A helical minibinder against leukocyte cell-derived chemotaxin-2

A protein surface made of strands and glycine-rich loops poses a mixed chemical problem. Exposed backbone, nonpolar side chains and charged groups lie close together, and a partner that covers them must compensate for the water it displaces. Here such a site belongs to human leukocyte cell-derived chemotaxin-2, and the partner is a 71-residue helical minibinder.

Target sequence: GPWANICAGKSSNEIRTCDRHGCGQYSAQRSQRPHQGVDILCSAGSTVYAPFTGMIVGQEKPYQNKNAINNGVRISGRGFCVKMFYIKPIKYKGPIKKGEKLGTLLPLQKVYPGIQSHVHIENCDSSDPTAYL

Starting binder sequence: GLQQLAQALQNVQDEPQLDAAMKRHADFQEQAMRRRRNGEVNEESLEAEALLDQLLEMGMQMYYRLQAAKQ

Every structure described, and every gain, loss or lack of change, is computed rather than measured.

At the start, the binder's second helix runs across the site. Its E15 and D19 form salt bridges with target K93, its H25 and Q29 meet the target segment from S76 to G79, and its M33 rests against target F80, C81 and N123. Binder R34 and R37 pair with target D125. From the third helix, D53 pairs with target R78, while L56 and M60 cover target M55. Each step makes replacements in the parent, the best binder so far, and is compared with it.

The first step, H25→Y/M60→R, is predicted to leave binding about the same. Tyrosine gives up the histidine's hydrogen bond to target S76 and lies against S76 and G77. Arginine leaves target M55 and G94 for P95, bringing its positive charge near target K97. The binder shifts, losing both salt bridges to target K93 and gaining one between its D27 and target R74. These changes may roughly cancel, and the parent is kept.

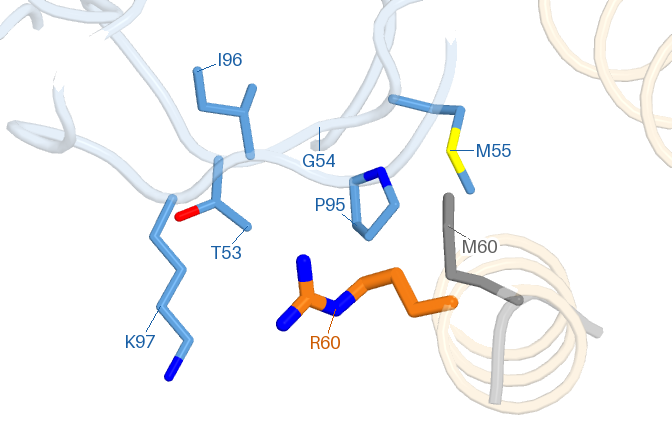
M60→R near target M55, P95 and K97, with the old binder laid onto the new pose, the old side chain gray, the new one orange and target residues blue. Dashes in these pictures mark polar contacts in a single prediction; a bond that most other predictions lack is treated as absent in the text.

With P16→D/D19→N/Q54→E, the binder is predicted to bind far more weakly. Of the original residues, only D19 has a steady partner, target K93. The variant cannot be placed on the target with confidence, so contacts offer no explanation and no single replacement can be blamed. The parent stays.

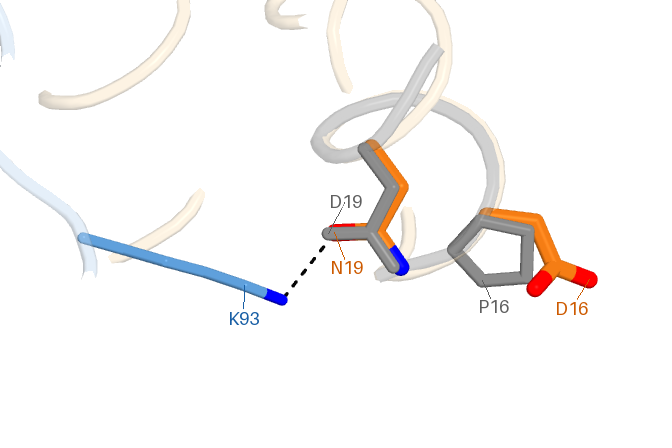
D19→N and P16→D, shown with target K93.

Next, M22→D/Q29→Y/L56→M makes little difference to predicted binding. Aspartate keeps the methionine's contacts with target V57 and K93 and adds a salt bridge to the lysine, although binder E15 loses its own. Tyrosine spreads over target S76, G77 and G79 but forfeits the glutamine's hydrogen bond to the G79 backbone. Binder position 56 loses its hold on target M55. The variant seems to exchange interactions of similar worth, and it is set aside.

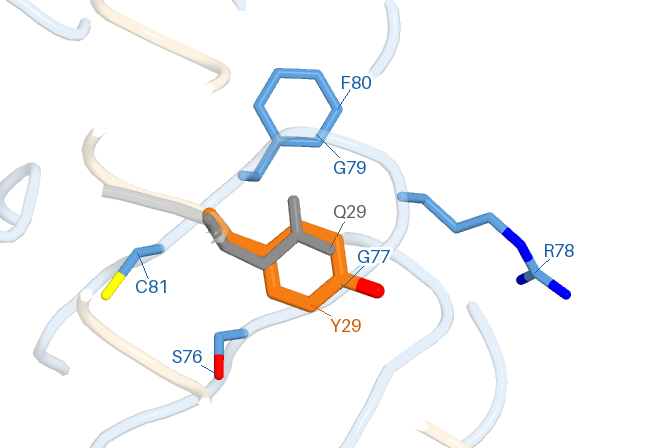
Q29→Y beside the target segment from S76 to C81.

The pair D19→N/L46→E is predicted to boost binding greatly. Asparagine still touches target K93, without a salt bridge, while position 46 in the binder's third helix has no steady target contact before or after. The binder moves: its E15 and M22 leave target K93, its A26 meets target V57, and its D27 pairs with target R74. This seating may help, but the first step gains similar contacts without benefit, so they do not fully explain the result. Neither replacement can be credited alone, and both enter the new parent.

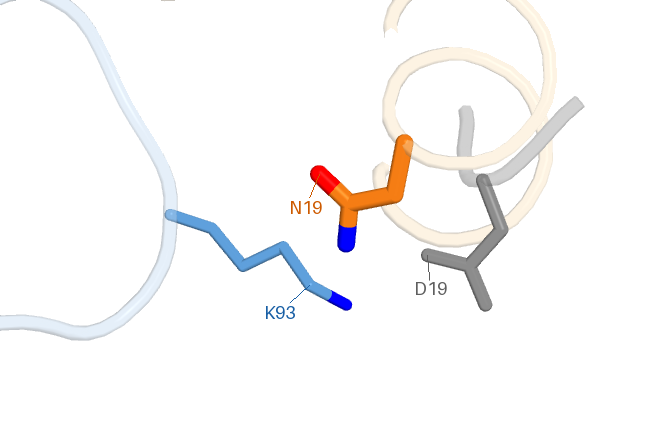
D19→N next to target K93.

N19→E is predicted to diminish binding slightly. Although glutamate is opposite in charge to target K93, it only grazes that residue. Binder E15 regains its salt bridge to the lysine, while binder D27 loses its bridge to target R74. One reading is that an acid at position 19 draws the helix toward the lysine at the expense of a more useful pairing. Asparagine is retained.

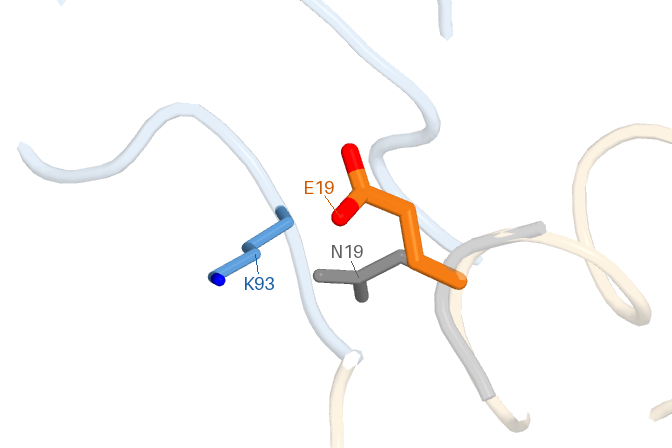
N19→E next to target K93.

After K23→Q/Q29→M, predicted binding is essentially unchanged. Where the lysine only brushes target V57, glutamine forms a hydrogen bond to its backbone. Methionine at 29 trades a hydrogen bond to the target G79 backbone for broader contact with G77, G79 and F80, and binder R36 now bonds to that backbone instead. The added contacts bring no clear advantage, and the parent stands.

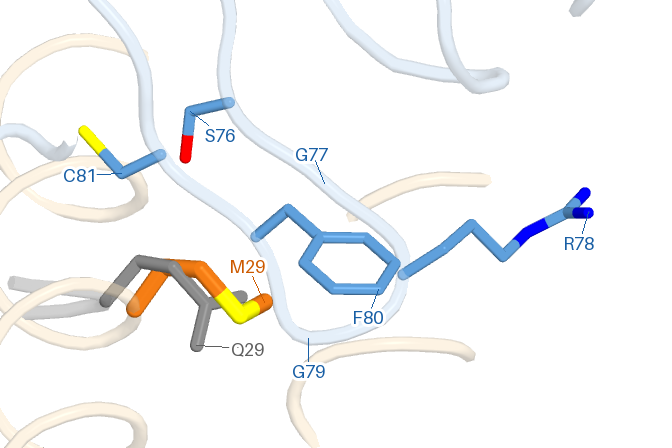
Q29→M with target residues S76 through C81.

A binder carrying P16→D/Q29→M/M60→I is predicted to bind more tightly. Position 16 has no lasting target contact in either form, though aspartate often suits the beginning of a helix. Methionine at 29 reaches target G77, G79, F80 and C81, and binder R36 again takes over the hydrogen bond to G79. Isoleucine at 60 touches target P95 just as methionine does, but its less flexible side chain may cost less to immobilize. This step cannot separate these possibilities, and all three replacements are carried forward.

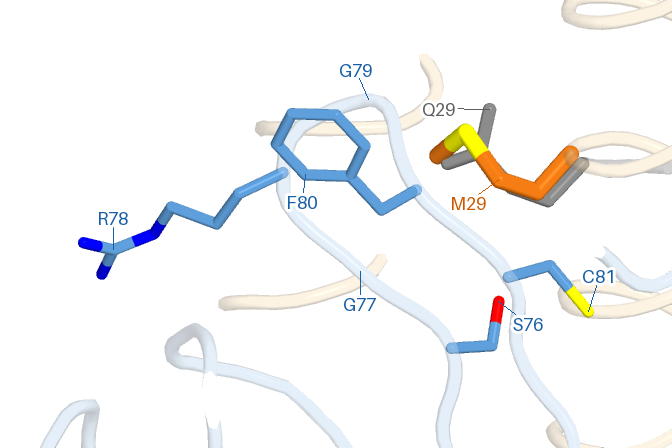
Q29→M alongside target G77, G79, F80 and C81.

The reversal M29→Q has no appreciable effect on predicted binding. Glutamine recovers its hydrogen bond to the target G79 backbone and gives up contact with G77, F80 and C81. A polar bond and a wider nonpolar contact thus appear about equally useful here. By inference, the preceding gain owes more to D16, I60 or both than to M29. The parent keeps its methionine.

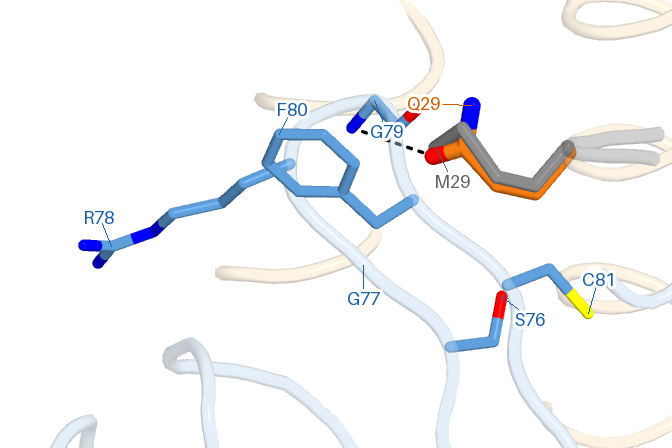
M29→Q facing the target stretch from S76 to C81.

M29→F/I60→M is predicted to diminish binding sharply. Phenylalanine touches target G79, F80 and C81, but binder M33, one helical turn away, loses its contacts with target F80, C81 and N123. The rigid ring may crowd its neighbor off their shared patch. Meanwhile, binder position 60 moves from target P95 to M55. Tyrosine at 29 is tolerated in an earlier combination, so an aromatic ring alone is not a sure explanation. Neither replacement is kept.

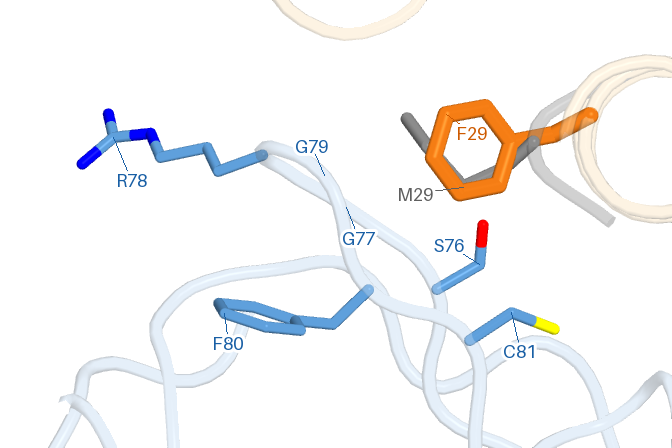
M29→F near target G79, F80 and C81.

With Q13→E, the design is predicted to bind about as tightly as its parent. This position lies in a binder loop, and neither side chain makes steady contact with the target. The added charge is probably too remote to matter, and the parent is unchanged.

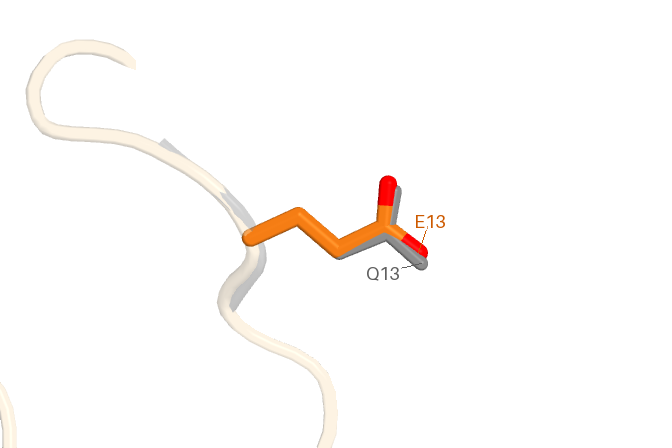
Q13→E, with no target residue close enough to be drawn.

The replacement H25→R is predicted to boost binding. In the current parent, this second-helix histidine makes only glancing contact with target S76. Arginine forms hydrogen bonds to both S76 and the backbone of target G77. Its length and multiple donor groups plausibly suit a surface where glycine leaves the main chain accessible. Since it is the only replacement, the gain can be assigned to it, and R25 joins the parent.

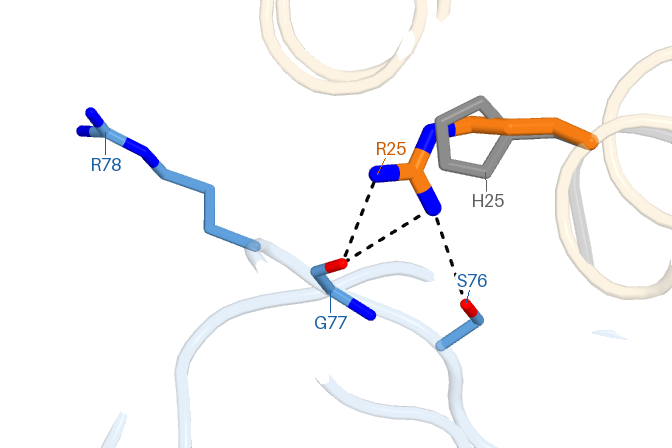
H25→R beside target S76, G77 and R78.

Predicted binding holds steady with R34→Y. The parent's arginine lies against target D125, whereas the tyrosine variant makes a backbone hydrogen bond with that residue. Binder R37 loses its salt bridge to the same aspartate, which may offset the new bond. Arginine stays at position 34.

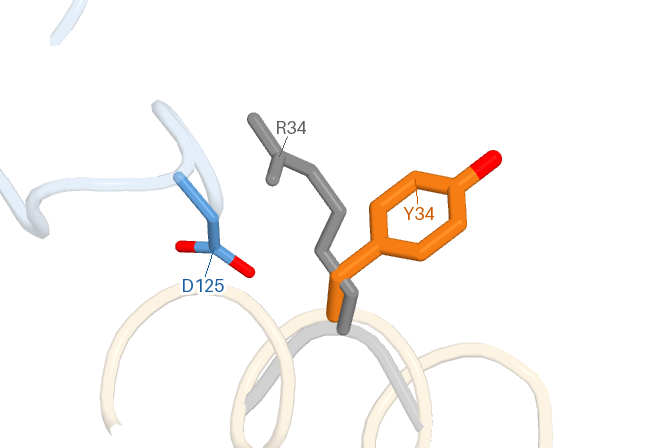
R34→Y next to target D125.

The combination K23→Q/R25→Y/L56→M is predicted to bind much more weakly. Glutamine again bonds to the target V57 backbone, but tyrosine rests on target S76 and G77 without the arginine's hydrogen bonds. Methionine at 56 keeps target G54 and exchanges G77 for M55. Elsewhere, binder M33, R37 and D53 lose contact with target F80, S127 and R78, respectively. Each new residue has appeared in an earlier neutral step, so removal of R25 is a likely contributor, though it may not account for the whole loss. The parent is retained.

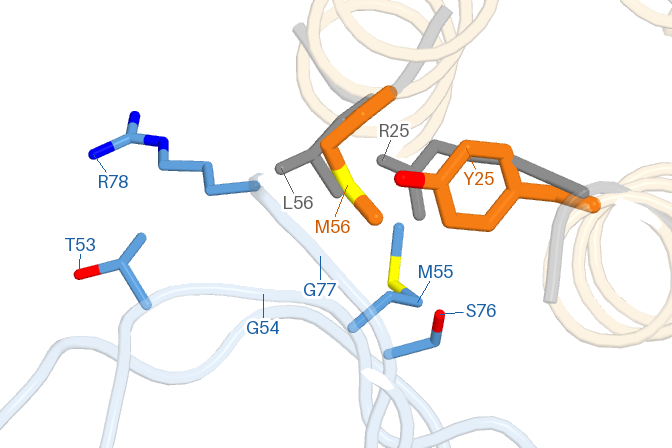
L56→M and R25→Y with target T53 to M55 and S76 to R78.

For M33→W, the prediction is far weaker binding. Tryptophan keeps the methionine's contacts with target F80, C81 and N123 and also reaches Y132. However, binder D27 loses its salt bridge to target R74, binder M29 leaves target C81, and binder R36 loses its hydrogen bond to target G79. The bulky indole apparently gains local contact by unsettling the rest of the helix. Methionine is kept.

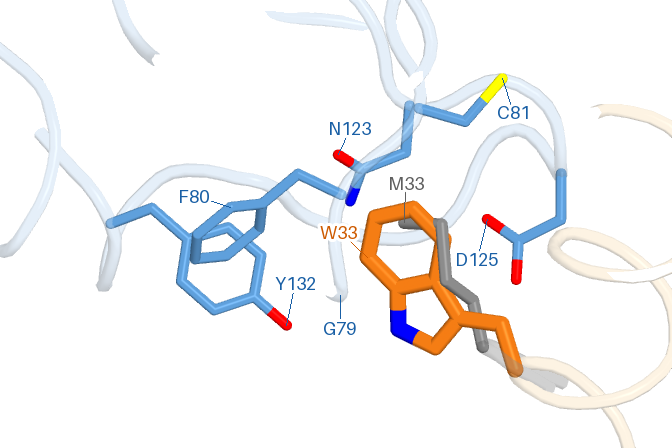
M33→W among target F80, C81, N123 and Y132.

The best design overall carries P16→D/D19→N/H25→R/Q29→M/L46→E/M60→I. It is predicted to bind far more tightly than the starting binder, and its interface is modelled with confidence.

Final binder sequence: GLQQLAQALQNVQDEDQLNAAMKRRADFMEQAMRRRRNGEVNEESEEAEALLDQLLEMGIQMYYRLQAAKQ

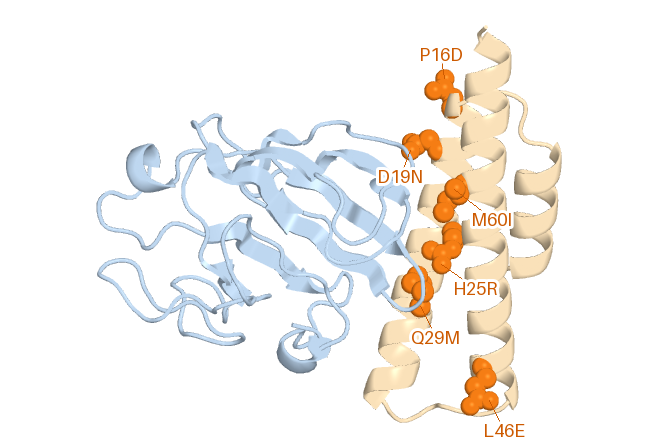
The whole final complex, with the target pale blue, the binder pale orange and the side chains that differ from the start as orange spheres.

For this target, the predictions favor a second helix with a flexible nonpolar center and polar groups on either side. Methionine at binder position 33 suits target F80, C81 and N123, while position 29 accepts methionine or glutamine. Arginine at 25 supplies hydrogen bonds to target S76 and G77. Binder D27 and R37 complement target R74 and D125, and binder R36 bonds to the target G79 backbone, although these three are never varied. On the third helix, nonpolar L56 covers target G54 and G77, and binder I60, Y63 and Y64 gather around target P95. Neutral asparagine at binder position 19 is favored in company with glutamate at 46.

The predictions argue against tryptophan at 33 and, mildly, glutamate at 19. They also disfavor phenylalanine at 29 combined with methionine at 60, and giving up the arginine at 25. An added contact at this site is best judged by what it does to the contacts along the rest of the helix.